# Exploring substitutions in a minibinder for FMN reductase

Our target is FMN reductase (NADPH) 2 from Rhizobiaceae.

Here is its sequence: MKVVVITGNLSRPSKTRAVADFMVDRVRASGNEASCWDLVDLHPHLGATVLPSSAAEIVKAALNDILASDVLVVGSPVYKASYTGLLKHLFDLVDMKALKGRYVIPFATGKASSHKPLVEASMEALFDFFEAQIHSRFIFALDEDFQNGALSENLRALVDRELDAARRAVSP

And here is our starting minibinder: SFLDQMSPEERVAFLKAFQDVLPKFSAEEFGTAKGQDRFYDEFAKKYPEFADIVDRNSNEIYSGDSIFSKKELAKYLAQ

Every structure we discuss, and every effect on binding, is a computational estimate rather than a measurement.

## Round 1: p.Glu60Phe

We begin in the binder's fourth helix, where Glu60 hydrogen-bonds to the target's Ser11. What p.Glu60Phe produces is far weaker predicted binding, so the starting design remains our template, the best design so far.

The variant cannot be placed reliably on the target. Phenylalanine's side chain cannot make that hydrogen bond, and its bulk probably suits this polar spot poorly.

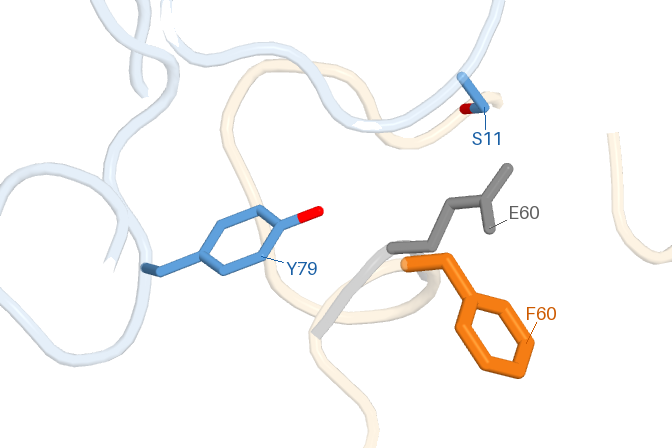
Here is p.Glu60Phe near target Ser11 and Tyr79, with the old side chain gray, the new one orange and target residues blue. In every panel, a dashed line is a polar contact in that particular model; the description keeps to bonds found in a majority of the models.

## Round 2: p.Tyr62Leu + p.Glu72Phe

Binder Tyr62 only grazes target Lys111. Binder Glu72 is busier: it forms a salt bridge with target Lys15, rests against Asn148, and hydrogen-bonds to the backbone of Asn148 and Gly149. If both substitutions go ahead, the template is predicted to be the better binder by far, so we keep it.

No convincing bound arrangement emerges. Losing the glutamate's polar contacts is a plausible cause, but we cannot separate the two changes.

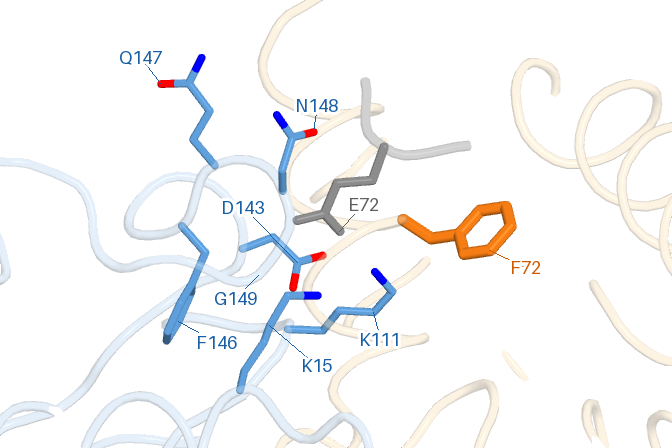
We see p.Glu72Phe, with the variant overlaid on the earlier design's pose, among target Lys15, Lys111, Asp143 and Phe146 through Gly149.

## Round 3: p.Ala27Gly + p.Ser63Thr

The binder's Ala27, in helix 2, brushes target Lys111 and Ala112, while its loop residue Ser63 lies against target Tyr79. Swap in glycine and threonine, and we end up with a much weaker predicted binder. Neither is retained.

The docking is too uncertain to read. Glycine may loosen the helix, or threonine's extra methyl group may crowd Tyr79.

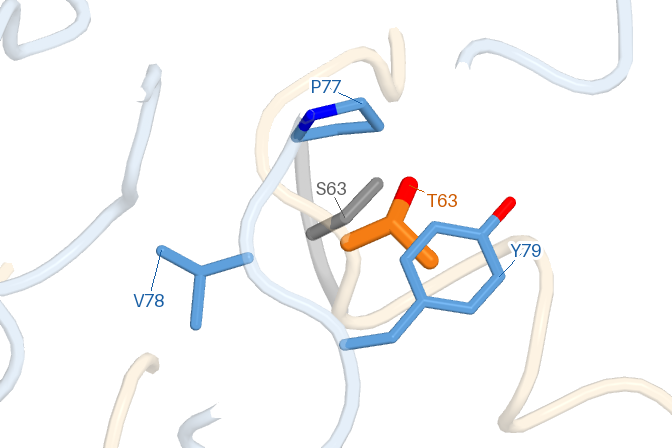
This is p.Ser63Thr beside target Pro77, Val78 and Tyr79.

## Round 4: p.Lys75Glu

Now we reverse a charge in binder helix 5, where Lys75 scarcely reaches target Asn148. Once p.Lys75Glu is introduced, the modelled interaction strengthens, and we have a new template.

Glu75 settles against Asn148. The closer fit may help, and a negative charge may also suit a site that includes the target's Lys15 and Lys111.

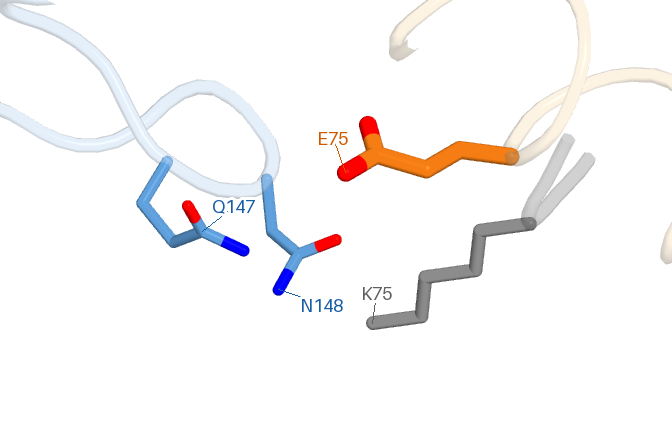
Target Gln147 and Asn148 accompany p.Lys75Glu.

## Round 5: p.Glu28Lys

Next comes the opposite reversal, in helix 2. Binder Glu28 leans on target Ala112 and hydrogen-bonds to the side chains and backbone of Ser113 and Ser114. What p.Glu28Lys produces is a large drop in predicted binding, and the template stands.

We get no dependable pose. A carboxylate accepts hydrogen bonds from hydroxyls and backbone amides, whereas lysine's side chain is a donor, so it presumably cannot take over.

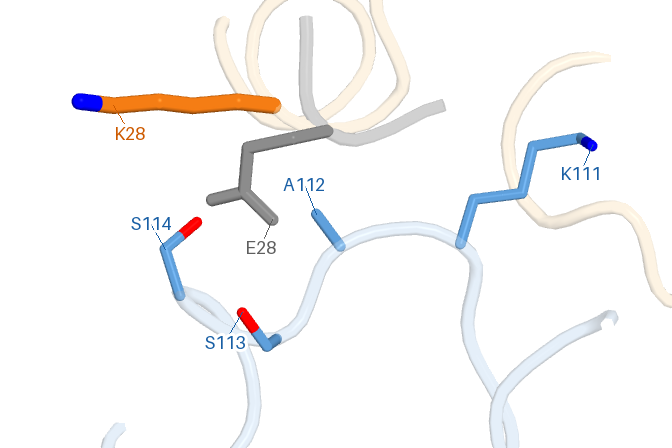
We see p.Glu28Lys with target Lys111, Ala112, Ser113 and Ser114.

## Round 6: p.Tyr62Phe + p.Ile67Tyr

Binder Tyr62 still just skims target Lys111, and Ile67, in the binder loop that follows, has no lasting target contact. If this pair goes ahead, the template is predicted to be outperformed, so we carry both forward.

Tyr67 now lies against target Pro13 and Lys15, while Phe62 stays at the fringe of Lys111. Binder Ser66 gains hydrogen bonds to Lys111, although binder Phe30 loses its packing there and binder Gly64 loses its backbone bond to Lys15. The new aromatic surface and rearranged loop contacts may both help; this round alone cannot divide the credit.

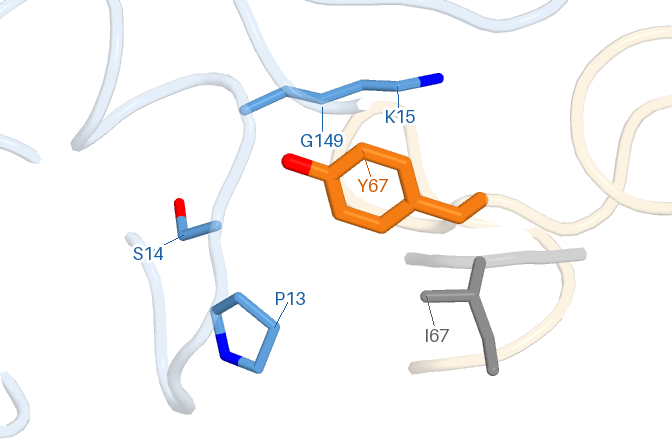
Here p.Ile67Tyr appears with target Pro13, Ser14, Lys15 and Gly149.

## Round 7: p.Glu28Ser + p.Gly64Ser

Binder Glu28, you will recall, holds the target's Ala112 to Ser114 stretch. Binder Gly64 uses its backbone to hydrogen-bond with target Val78 and Thr109. Swap in both serines and the design ends up far weaker in predicted binding, so we leave them behind.

Its position on the target is unresolved. Serine may be too short to replace the glutamate, and a side chain at position 64 may disturb a closely fitted loop. Either could be responsible.

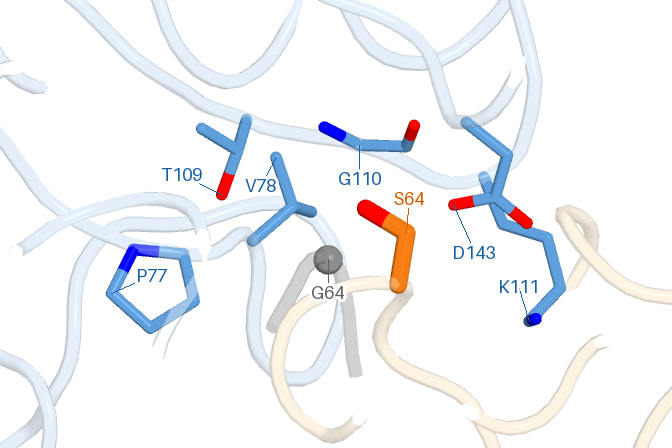
Around p.Gly64Ser are target Pro77, Val78, Thr109, Gly110, Lys111 and Asp143.

## Round 8: p.Ser63Asn

We return to binder Ser63, resting on target Tyr79. Once p.Ser63Asn is introduced, the computed interaction weakens, and serine stays.

Notice that Asn63 keeps the packing and even adds a hydrogen bond to Tyr79. But binder Asn59 stops packing there, and hydrogen bonds disappear from binder Ser1 to target Arg12 and from binder Ser66 to target Lys111. A larger residue here seems to unsettle other contacts, which would also fit the threonine result.

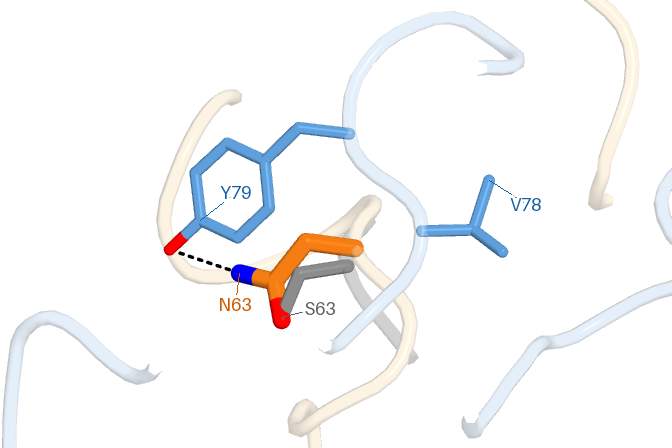
This is p.Ser63Asn beside target Val78 and Tyr79.

## Round 9: p.Glu42Ala

Glu42, in binder helix 3, makes no consistent contact with the target. What p.Glu42Ala produces is tighter predicted binding, and this becomes our template.

Ala42 has no regular partner either. Elsewhere, binder Glu28 gains packing against target Ser113 but loses a hydrogen bond to Ser114, and binder Lys71 loses one to the backbone of target Phe146. These shifts do not explain the gain. Perhaps alanine's preference for helices steadies the fold.

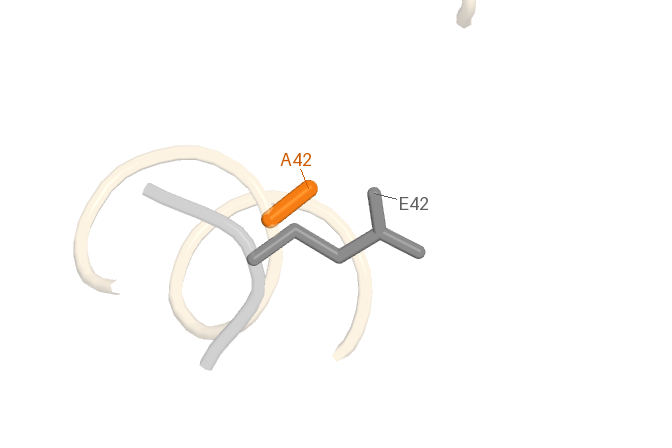
We see p.Glu42Ala, with no target residue near enough to draw.

## Round 10: p.Glu72Asp

Binder Glu72 pairs with target Lys15 while sitting near the like charge of target Asp143. If we shorten it to aspartate, the template is expected to remain the better binder, so glutamate stays.

Asp72 preserves both relationships, and binder Lys71 and Glu75 regain contacts with target Phe146 and Asn148, respectively. The contacts therefore leave the loss unexplained, though the shorter side chain may form its salt bridge with poorer geometry.

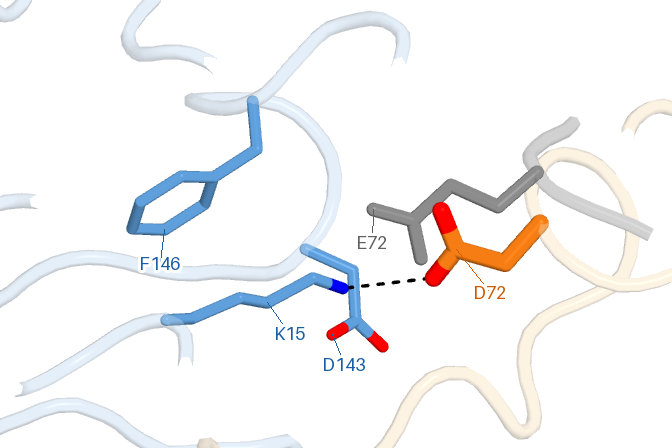
Target Lys15, Asp143 and Phe146 accompany p.Glu72Asp.

## Round 11: p.Phe30Ile

Back in helix 2, binder Phe30 has only glancing contact with target Ala112 and His115. Swap in p.Phe30Ile and we end up with a far weaker predicted binder. We keep phenylalanine.

Ile30 makes no sustained target contact, and binder Glu28 trades packing on target Ser113 for a hydrogen bond to Ser114. That seems little for so large an effect. The ring may support the binder's own structure in a way that branched isoleucine cannot.

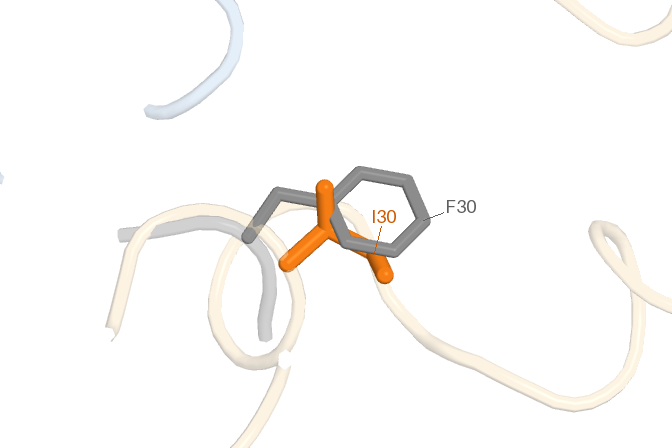
Here is p.Phe30Ile, with no target residue within drawing distance.

## Round 12: p.Phe62Tyr

Now we restore the original tyrosine at binder position 62, where phenylalanine lightly touches target Lys111. Once the hydroxyl is back, the predicted interaction weakens, so Phe62 stays.

Tyr62 touches Lys111 just as lightly, but binder Ser66 loses its hydrogen bonds to that lysine. Binder Phe30 and Gly64 recover their earlier contacts with target Lys111 and Lys15. This isolates part of round 6: Phe62 contributes in its own right, probably by influencing how the neighbouring loop sits.

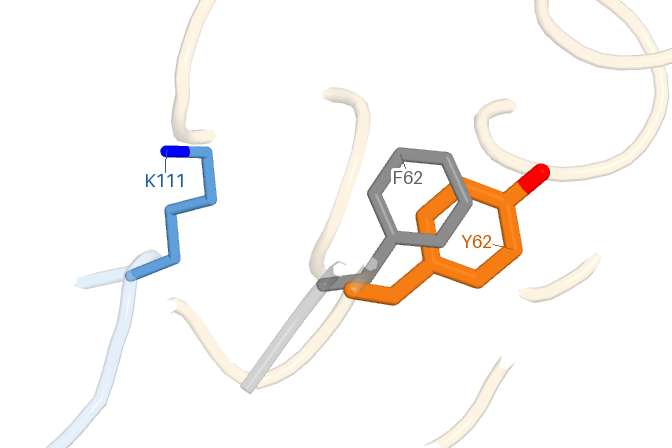
This is p.Phe62Tyr beside target Lys111.

## Round 13: p.Gly31Asn

Gly31, in binder helix 2, hydrogen-bonds through its backbone to target His115. What p.Gly31Asn produces is much weaker computed binding, and the template is unchanged.

Asn31 retains that bond and adds packing against His115. Other contacts shuffle: hydrogen bonds appear at binder Glu28, Gly64 and Lys71, but Glu28 loses its packing on target Ser113 and its bond to the Ser114 backbone, and binder Asn59 releases target Lys80. Making room for a side chain probably shifts how the binder sits.

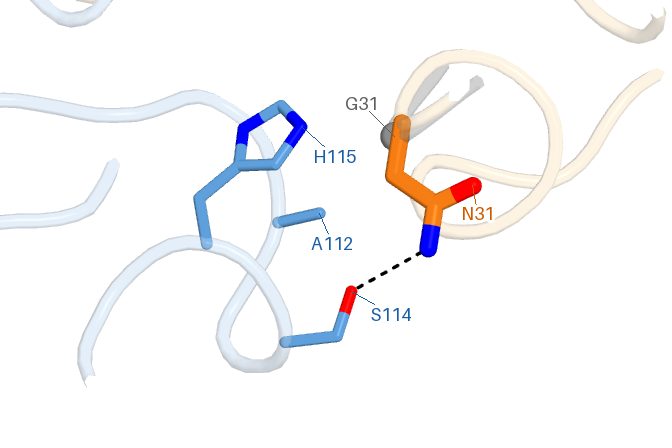
We see p.Gly31Asn with target Ala112, Ser114 and His115.

## Round 14: p.Ser1Asp

At the binder's amino terminus, Ser1 shares a backbone-to-backbone hydrogen bond with target Arg12. If p.Ser1Asp goes ahead, the template is predicted to bind far better than the variant, so we retain serine.

You might expect aspartate to pair with arginine, but Asp1 merely brushes target Ser11, Arg12 and Pro13. The backbone bond is gone, which suggests that the terminus no longer lies snugly here.

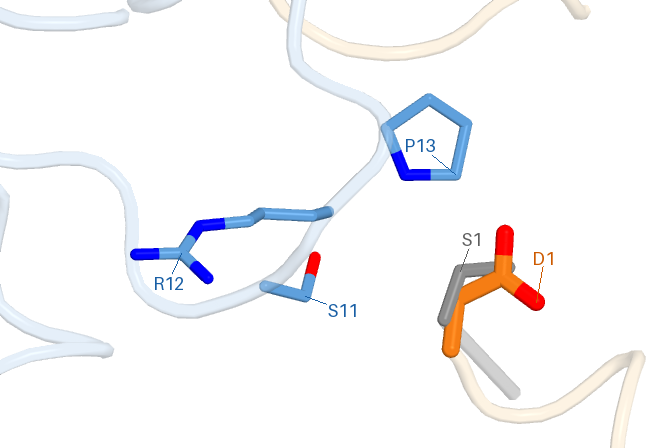
Here p.Ser1Asp appears with target Ser11, Arg12 and Pro13.

## Round 15: p.Asp65Leu + p.Glu75Leu

The binder's loop residue Asp65 hydrogen-bonds to target Ser14 and Thr16 and to the backbone of Lys15 and Thr16, while nestling against Ser14 and Pro77. Binder Glu75 now hardly touches target Asn148. Swap in both leucines and predicted binding ends up far weaker. We take neither.

No trustworthy pose is found. Placing a hydrocarbon in Asp65's polar niche is the likelier cause, though the paired change prevents us from proving it.

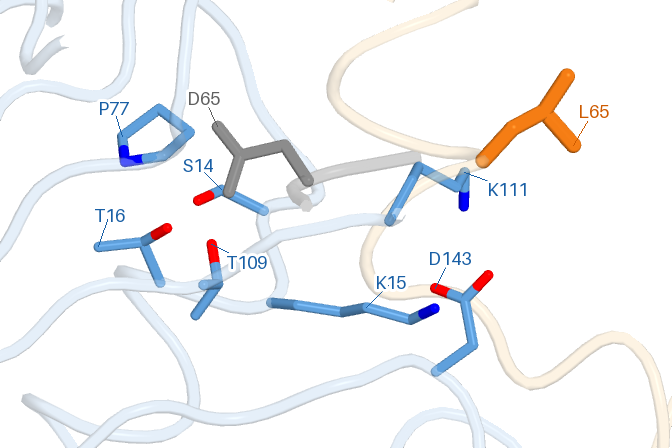
With the variant overlaid on the earlier design's pose, p.Asp65Leu appears among target Ser14, Lys15, Thr16, Pro77, Thr109, Lys111 and Asp143.

## Round 16: p.Phe68Leu

In the same binder loop, Phe68 makes marginal contact with target Lys111. Once p.Phe68Leu is introduced, the modelled interaction strengthens, and we adopt it.

Leu68 is equally peripheral, but its neighbour Tyr67 now also presses against target Ser14. The smaller side chain may let the loop settle closer.

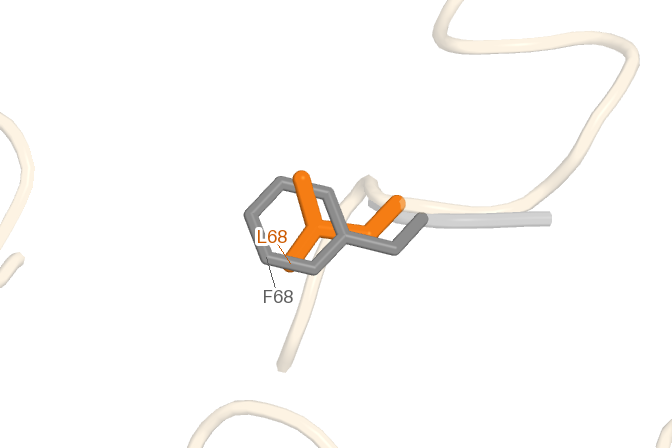
This is p.Phe68Leu, with no target residue close enough to show.

## What this target wants

Our best design carries p.Glu42Ala + p.Tyr62Phe + p.Ile67Tyr + p.Phe68Leu + p.Lys75Glu. It is predicted to bind far better than the starting design, and its interface is modelled with confidence.

Here is its sequence: SFLDQMSPEERVAFLKAFQDVLPKFSAEEFGTAKGQDRFYDAFAKKYPEFADIVDRNSNEIFSGDSYLSKKELAEYLAQ

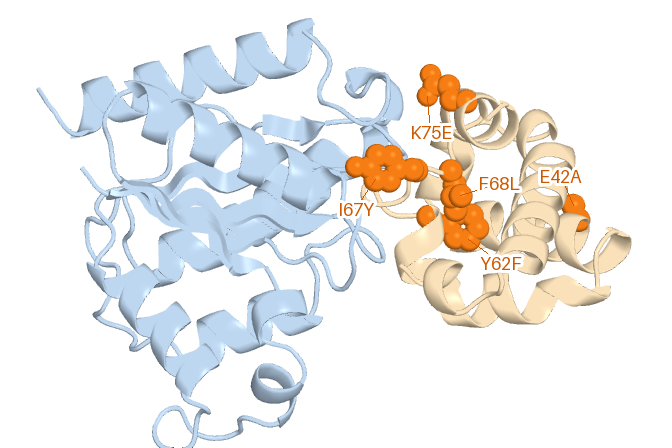
The whole final complex shows the target in pale blue, the binder in pale orange, and side chains that differ from the start as orange spheres.

So what do the predictions favor? First, they favor well-placed acidic side chains on the binder: Glu28 at target Ser113, Glu60 at Ser11, Asp65 at Ser14 through Thr16, and Glu72, in preference to aspartate, at Lys15. Our case for Asp65 rests on its contacts and a paired substitution.

Second, they favor small residues where the chains approach closely, with binder Ser1 at target Arg12, Gly31 at His115 and Ser63 at Tyr79. Around these, binder Asn59 and Ser66 supply hydrogen bonds to target lysines, Ser69 rests on target Asp143, and Tyr67 spreads its ring across target Pro13, Ser14, Lys15 and Gly149.

Third, binder positions with little direct contact matter too, and the predictions prefer Phe30, Ala42, Phe62, Leu68 and Glu75.

They argue against making the acidic anchors hydrophobic or positive, and against enlarging the small residues. As both asparagine substitutions show us, a new local contact can come with weaker predicted binding, so we should judge each substitution across the whole interface.